User: The target is the ribonuclease VapC from an unclassified Microbacterium, and the binder is a nanobody.

Target sequence: MILVDSSMWIDYFRAAPSPRRSRMEALIIGGGEVVLTEPVVMELLSGVRGSKELALVESVAERVPVVAIDPSQDFRAAAELARASRSNGHPIRSMVDCLIAAVAIRNGIPLLHDDRDYGYLAEVSPLRFA

Starting nanobody: QVQLVESGGGLVQAGGSLRLSCAASGIDFDFYAMAWYRQDPGKQRALVARIFISGDTEYDDSVKGRFTISRDNAKNTVHLQMNSLKPEDTAVYYCNAKHVMTLEQYWGQGTQVTVSS

A model of the two together, with the target as the first chain:
């Protein structure tokens, strides 16, 4: 199981050729177990550039399994991650990234991403990468 | 209406070559990964080769170095160049199209390849 963050999905939808896009295509087409979580779905839907892209995102959100947020744990864990990273010298720019990381950590799922902030979160947590 | 129409199958002697073609219609071809599968008598369909929308390819180990998949997005076609054919390559070959976002897929009717010794 791999949790794929919004930047990887966006690159995939809009694709200039890249090793990251080829990896995404091989993972998705080859039957890899990719998952979403609600904050990723929110970011994808909010970032669409028209009705064609909206339809693609809606189809992906319907097909790809969603690892649900746990409201009793994940918001607090995201806040703790943000504080820990700030204390480690790296303030995180997006609380949504902290929330995605919290879901990945709670479920023991590696994250596939293209954002250096997740690297900083991994310095202060058991976050793993795909 | 989506259609995948294979051609280029037939009878060939061992060591020979064939070129399979698949013409796709009714899909936005640029959003589909294209593949060739084959089905031996009494067995399930197995992947032979895939070409991704990126242009990257993958092959079953038994055909690496002998078969080459290619695509022509202007003509909505995918091809399988089959060289150094062996009797074990005898099968029905199927064209497959798989949408890279939705995973919706379509199949052709199949084309028979028979390799005699």
């Amino acid at each position: 199981m791999i949790l794929v963050d919004s930047s990887m999905w966006i690159d995939y939808f809009r694709a200039a050729p890249s090793p990251r896009r080829s990896r995404m295509e091989a993972l998705i087409i080859g039957g890899g177990e990719v998952v979403l979580t609600e904050p990723v779905v929110m970011e994808l839907l909010s970032g669409v550039r028209g009705s064609k892209e909206l339809a693609l995102v809606e189809s992906v959100a319907e097909r790809v399994p969603v690892v649900a947020i746990d409201p009793s744990q994940d918001f607090r864990a995201a806040a703790e991650l943000a504080r820990a990273s700030r204390s480690n010298g790296h303030p995180i720019r997006s609380m949504v990234d902290c929330l995605i990381a919290a879901v990945a950590i709670r479920n023991g799922i590696p994250l596939l991403h293209d954002d250096r902030d997740y690297g900083y979160l991994a310095e202060v947590s058991p976050l793993r990468f795909a | 209406q989506v259609q995948l129409v294979e051609s280029g199958g037939g009878l060939v002697q061992a060591g020979g070559s064939l070129r399979l073609s698949c013409a796709a219609s009714g899909i936005d071809f640029d959003f589909y990964a294209m593949a060739w599968y084959r089905q031996d008598p009494g067995k399930q369909r197995a992947l032979v080769a895939r070409i991704f929308i990126s242009g990257d390819t993958e092959y079953d180990d038994s055909v690496k170095g002998r078969f080459t998949i290619s695509r022509d997005n202007a003509k909505n076609t995918v091809h399988l160049q089959m060289n150094s054919l062996k009797p074990e390559d005898t099968a029905v070959y199927y064209c497959n199209a798989k949408h890279v976002m939705t995973l919706e897929q379509y199949w052709g009717q199949g084309t028979q390849v028979t390799v005699s010794s």

How does this design sit on the target?

Reply: It lies against a mostly helical surface. All the structures and binding effects here come from computation, not measurement. Residues are numbered sequentially along each chain, without an antibody scheme.

The target's Ile29 is surrounded by binder residues, including Ala33, Arg50, Phe52 and Lys98. In CDR2, Ile53 and Ser54 make backbone hydrogen bonds to the target's Glu25. CDR3 residues 100 to 103 stretch from the target's Tyr12 and Phe13 to its Leu56, Ser59 and Arg63. In CDR1, Asp28 forms a salt bridge with the target's Lys52. Each step is compared with the template, the leading design at that point.

User: What does p.Val100Met do?

Reply: Val100, in CDR3, touches the target's Tyr12, Glu25 and Ile29, with a backbone hydrogen bond to Tyr12. Computed binding goes up, and this becomes the template. Methionine keeps both interactions with Tyr12 and trades Glu25 and Ile29 for Phe13, while neighbouring Met101 gains the target's Val60. A long, flexible side chain probably fits these aromatic rings better.

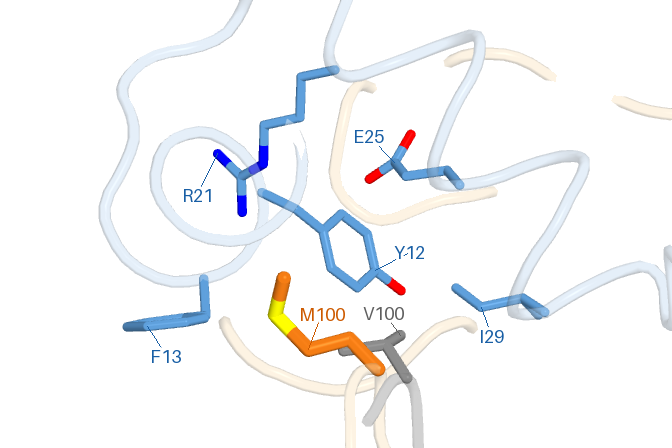
Close-up of p.Val100Met, with the old side chain gray, the new one orange, and target residues including Tyr12 and Phe13 blue. In every panel, a dashed line is a polar contact in that particular model; only those that persist from model to model count as bonds in the text.

User: And p.Met100Trp?

Reply: Met100 rests against the target's Tyr12 and Phe13. With tryptophan, computed binding goes down sharply. The Tyr12 interactions survive but Phe13 is lost, perhaps because a rigid ring cannot settle where methionine does.

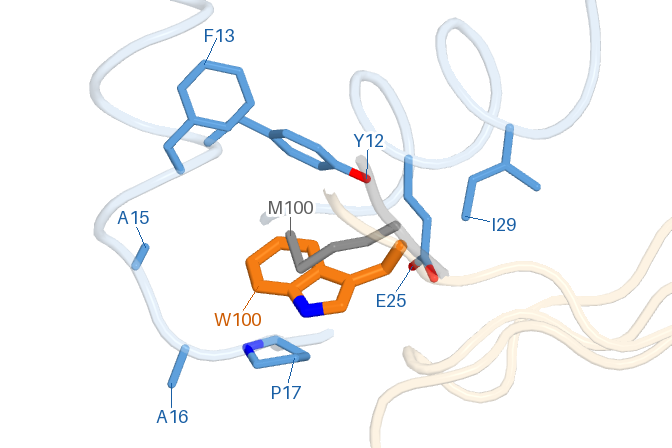
p.Met100Trp beside the target's Tyr12, Phe13 and Pro17.

User: What about p.Thr102Trp?

Reply: In the template, Thr102 of CDR3 only grazes the target's Ser59 and Arg63. The substitution sends computed binding far down. The nanobody has no reliable placement, so new contacts cannot be read, but the bulky ring may crowd that helix.

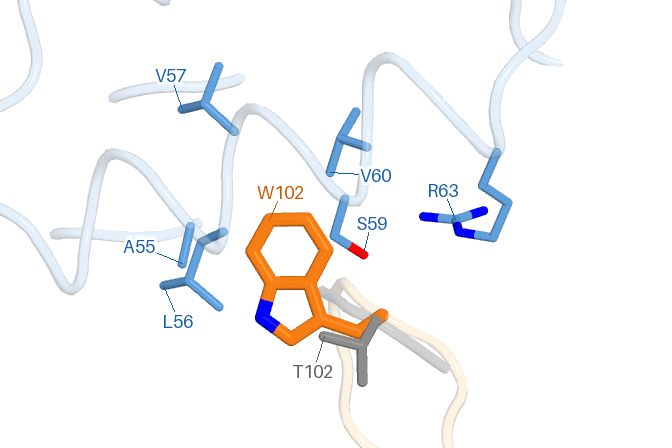
p.Thr102Trp laid onto the earlier pose, near the target's Leu56, Ser59 and Arg63.

User: How does p.Met101Leu fare?

Reply: Met101 contacts the target's Tyr12, Phe13, Leu56 and Val60, and its backbone hydrogen-bonds to Arg63. Computed binding goes down steeply, leaving the pose uncertain. Leucine is also hydrophobic, so this patch probably needs methionine's reach and unbranched shape.

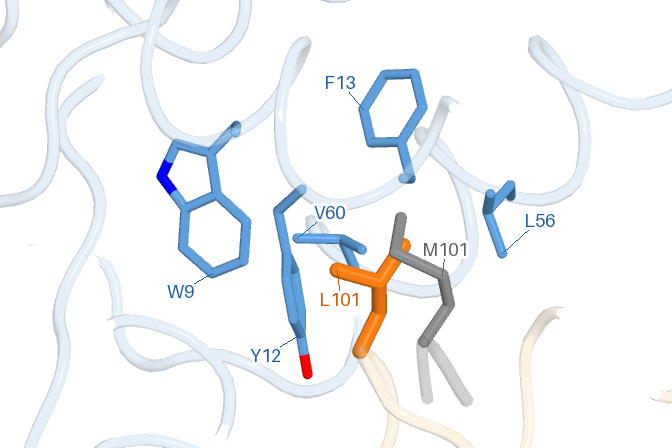
p.Met101Leu among the target's Tyr12, Phe13, Leu56 and Val60.

User: What happens with p.Ala33Phe in CDR1?

Reply: Ala33 sits against the target's Ile29. Computed binding goes down a long way, and no dependable pose emerges. There may be too little room for a ring here.

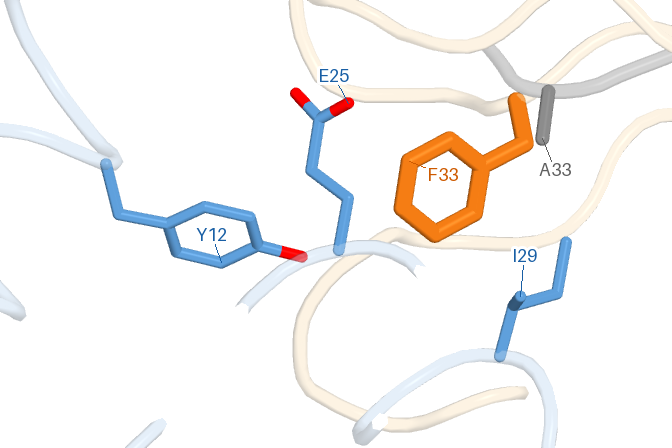
p.Ala33Phe with the target's Tyr12, Glu25 and Ile29.

User: And p.Ile53Leu+p.Ser54Thr in CDR2?

Reply: Both original residues hydrogen-bond to the target's Glu25 through the backbone, and Ser54 also uses its hydroxyl. The pair takes computed binding far down, with no clear binding mode. Altered branching could disturb the loop around Glu25, though neither substitution can be blamed individually.

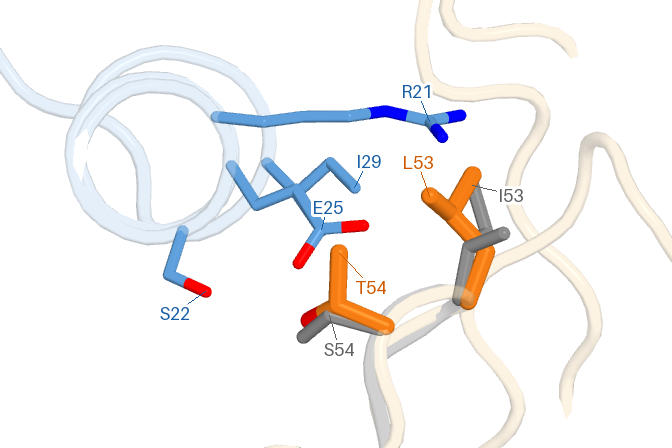
p.Ile53Leu+p.Ser54Thr laid onto the earlier pose, near the target's Arg21, Ser22 and Glu25.

User: What does p.Thr102Asp give?

Reply: Thr102 lies lightly against the target's Ser59 and Arg63. Computed binding goes down heavily, and the placement becomes unreliable. A salt bridge to Arg63 might seem possible, but shielding a short, charged side chain from water may cost more than it returns.

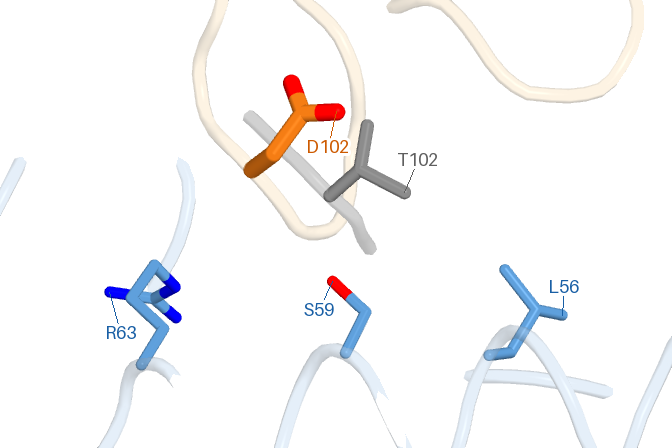
p.Thr102Asp beside the target's Leu56, Ser59 and Arg63.

User: What about p.Leu103Pro?

Reply: Leu103, in CDR3, nestles against the target's Ile28 and Arg63. Here computed binding goes down by a wide margin, without a settled pose. Proline has less reach and restricts the backbone, either of which could spoil the fit.

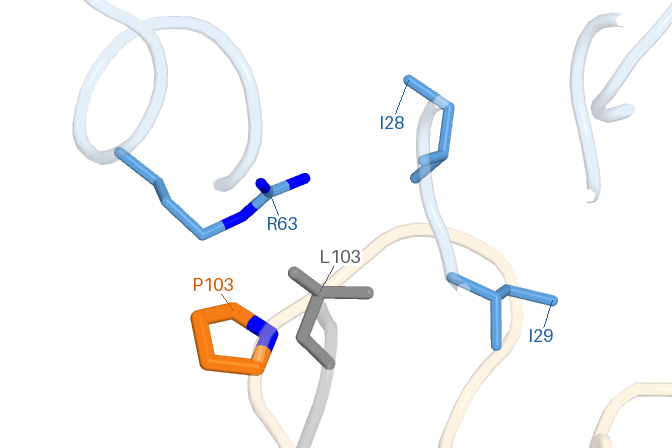
p.Leu103Pro laid onto the earlier pose, with the target's Ile28, Ile29 and Arg63.

User: And p.Arg50Leu+p.Leu103Glu?

Reply: Arg50 of CDR2 leans on the target's Ile29, and Leu103 on its Ile28 and Arg63. Computed binding goes far down, and the complex is poorly defined. Glutamate may be unwelcome beside hydrophobic Ile28, but losing Arg50 could matter too.

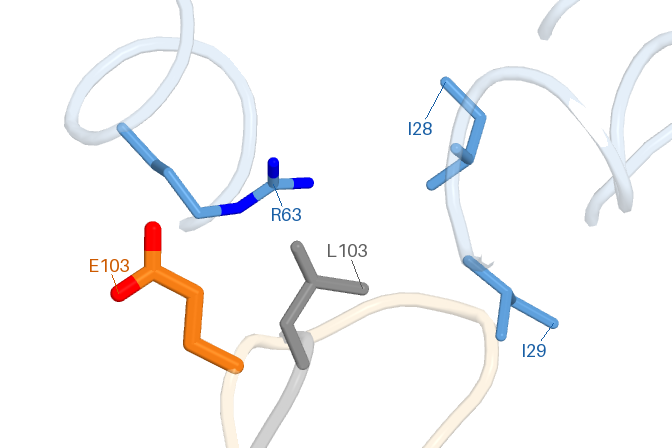
The p.Leu103Glu substitution laid onto the earlier pose, near the target's Ile28, Ile29 and Arg63.

User: How about p.Ile53Gly?

Reply: Ile53 makes a backbone hydrogen bond to the target's Glu25. Computed binding goes down, plainly but not drastically. Glycine only brushes the target's Arg21 and Glu25. The binder's Asp30, Phe31 and Met100 gain contacts, but Lys98 loses a hydrogen bond to the target's Ile29 backbone and Leu103 leaves Ile28. A more flexible loop probably holds Glu25 less well.

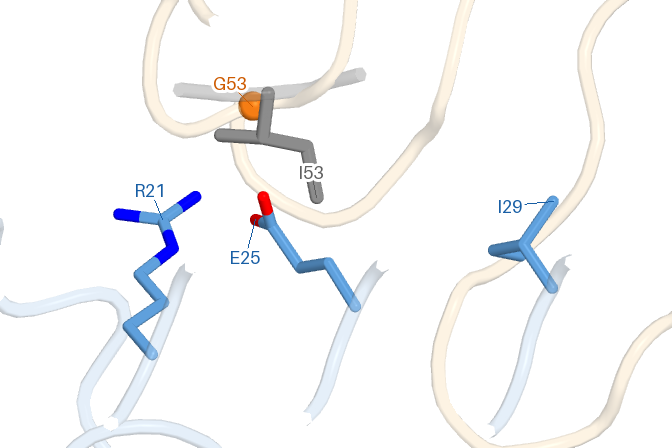
p.Ile53Gly with the target's Arg21, Glu25 and Ile29.

User: What comes of p.Leu103Ile?

Reply: Leu103 touches the target's Ile28 and Arg63. Its isomer drives computed binding down sharply and yields no trustworthy pose. Since size and hydrophobicity hardly change, the position of the branch seems to matter.

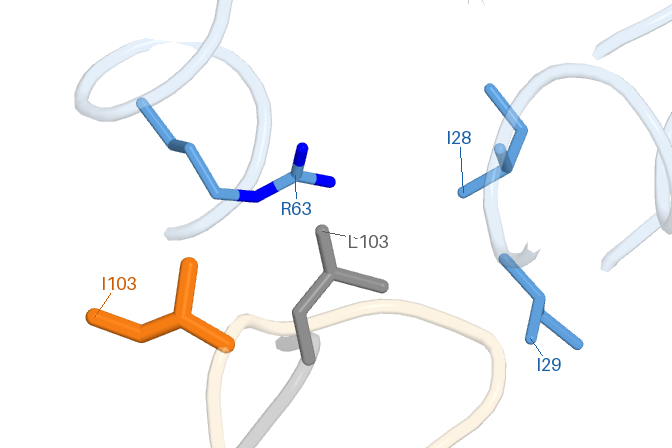
p.Leu103Ile laid onto the earlier pose, beside the target's Ile28, Ile29 and Arg63.

User: And p.His99Lys+p.Leu103Tyr?

Reply: His99 of CDR3 just skims the target's Leu56, while Leu103 meets Ile28 and Arg63. Computed binding again goes far down, with the placement unresolved. Tyrosine may be too large for leucine's space, though the new lysine could also contribute.

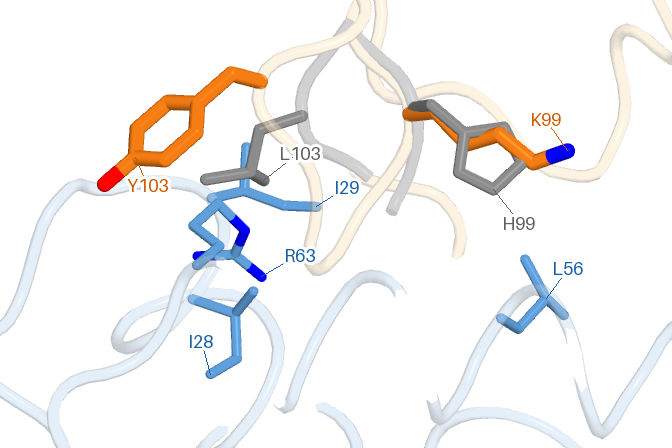
p.His99Lys+p.Leu103Tyr laid onto the earlier pose, with the target's Ile28, Leu56 and Arg63.

User: What does p.Asp56Gln do?

Reply: The binder's Asp56, in CDR2, hydrogen-bonds to the target's Ser22. Computed binding goes down markedly, and the pose is in doubt. Longer and uncharged, glutamine may fail to reproduce that bond, although this alone hardly explains so large a drop.

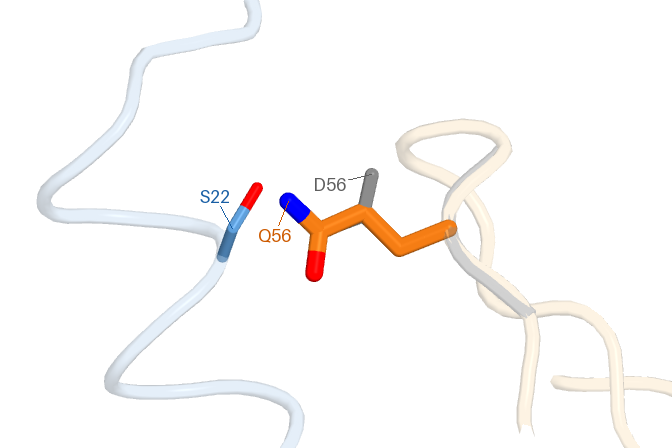
p.Asp56Gln laid onto the earlier pose, next to the target's Ser22.

User: What about p.Ala33Ile?

Reply: Ala33 presents just a methyl group to the target's Ile29. With isoleucine, computed binding goes down greatly and no convincing pose remains. As with phenylalanine, the likely trouble is extra bulk.

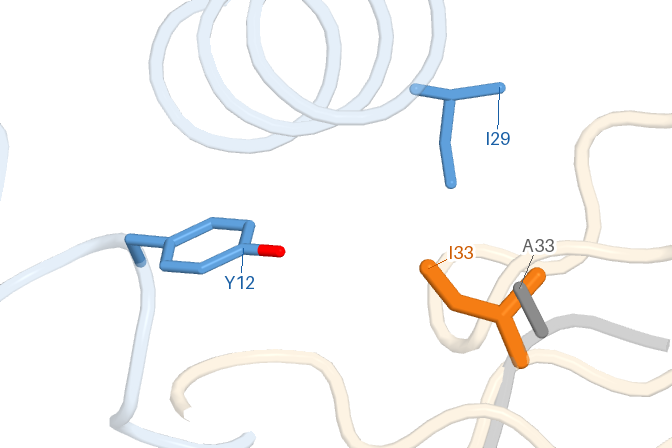
p.Ala33Ile near the target's Tyr12 and Ile29.

User: And p.Ile53Pro?

Reply: Ile53 holds the target's Glu25 through its backbone. Proline brings computed binding far down, with no credible placement. It lacks the amide hydrogen needed to donate such a bond, which probably contributes.

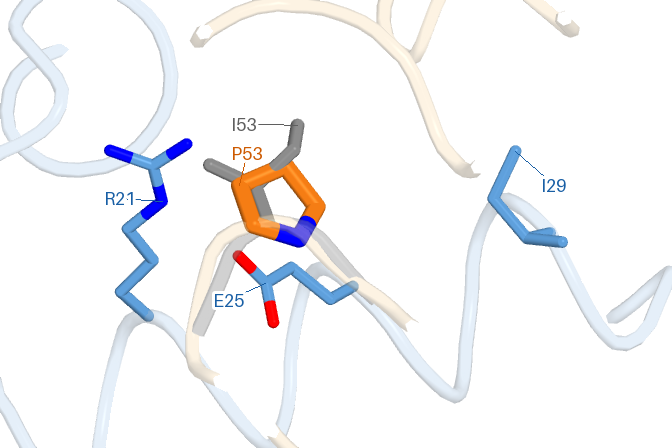
p.Ile53Pro beside the target's Arg21, Glu25 and Ile29.

User: How does p.Ile53Thr+p.Glu104Leu fare?

Reply: Ile53 has its backbone bond to the target's Glu25, while Glu104 in CDR3 has no lasting target contact. Computed binding goes up strongly, and both substitutions enter the template.

Thr53 keeps the backbone bond, adds a side-chain hydrogen bond to Glu25 and rests against it. Leu104 lies along the target's Arg63. The nanobody also repositions: Phe52 gains the target's Gly30 and Met100 gains Arg21 and Glu25, while Ala33 leaves Ile29 and Ser54 loses its bonds to Glu25. A hydroxyl suits a carboxylate, and leucine can cover arginine's hydrocarbon stem, so both may help, but their shares cannot be separated.

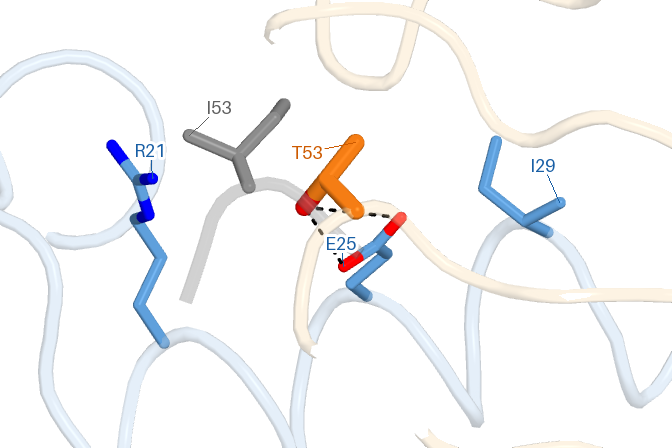
The p.Ile53Thr substitution with the target's Arg21, Glu25 and Ile29.

User: What does p.Thr102Leu do on this template?

Reply: Thr102 now sits against the target's Ser59 and makes a backbone hydrogen bond to it. Computed binding goes down steeply. Leucine touches the target's Leu56 but gives up Ser59. Met101 also gains Leu56, and Thr53 bonds to the target's Arg21, yet these additions apparently cannot make up for the loss.

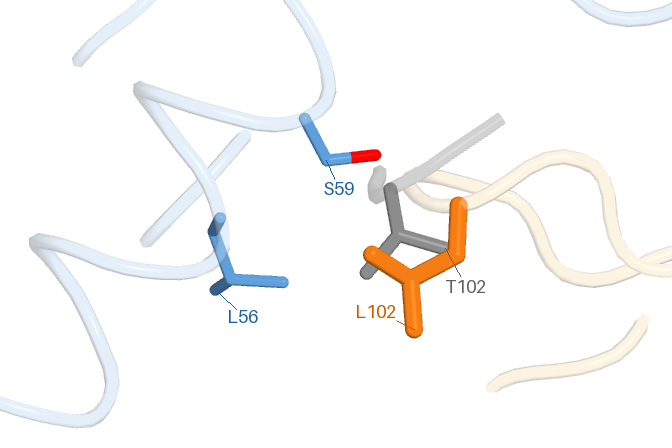
p.Thr102Leu beside the target's Leu56 and Ser59.

User: And p.Thr102Gln?

Reply: The starting point is again Thr102, touching and bonded to the target's Ser59. Computed binding goes up, making this the template. Glutamine reaches the target's Leu56, as leucine does, but retains the backbone bond to Ser59. A slender, neutral, polar side chain plausibly suits this spot, which would also fit the losses with tryptophan and aspartate on the earlier template.

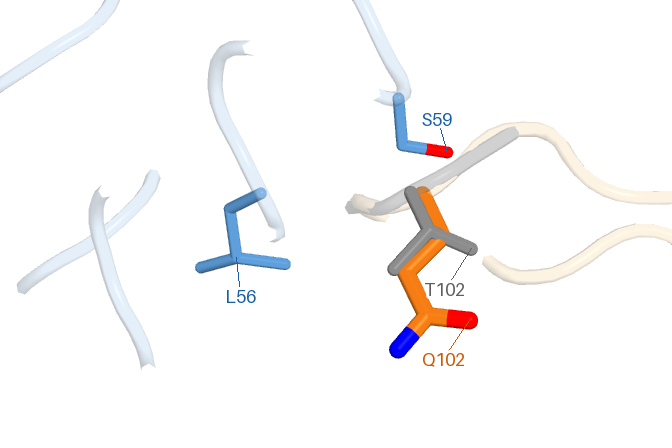
p.Thr102Gln beside the target's Leu56 and Ser59.

User: Which design comes out best overall?

Reply: The one carrying p.Ile53Thr+p.Val100Met+p.Thr102Gln+p.Glu104Leu. Its computed binding is far above that of the starting design, and its interface is predicted with confidence.

Final nanobody: QVQLVESGGGLVQAGGSLRLSCAASGIDFDFYAMAWYRQDPGKQRALVARIFTSGDTEYDDSVKGRFTISRDNAKNTVHLQMNSLKPEDTAVYYCNAKHMMQLLQYWGQGTQVTVSS

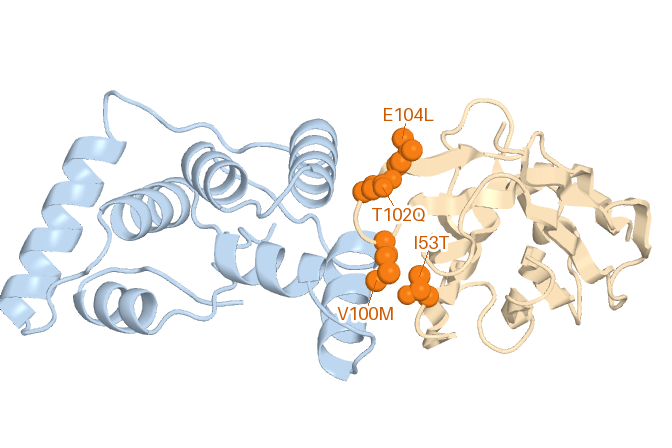
The whole final complex, with the target pale blue, the binder pale orange, and side chains that differ from the start as orange spheres.

User: What does this target want from a binder?

Reply: The predictions favor closely fitted hydrophobic side chains alongside well-placed hydrogen bonds. In CDR3, that means flexible methionines at 100 and 101 against the target's Tyr12 and Phe13, glutamine at 102 touching its Leu56 while the backbone bonds to Ser59, and leucine at 103 against its Ile28 and Arg63. Threonine at 53, bonding to the target's Glu25, and leucine at 104, on its Arg63, are favored as a pair. The binder's Arg50, Phe52 and Lys98 cover the target's Ile29, though none is varied alone.

The predictions argue against bulk at binder position 33, glycine or proline at 53, glutamine in place of Asp56, tryptophan at 100, and tryptophan, aspartate or leucine at 102. Even conservative swaps of Met101 or Leu103 sharply lower computed binding, so shape appears to matter there as much as hydrophobicity.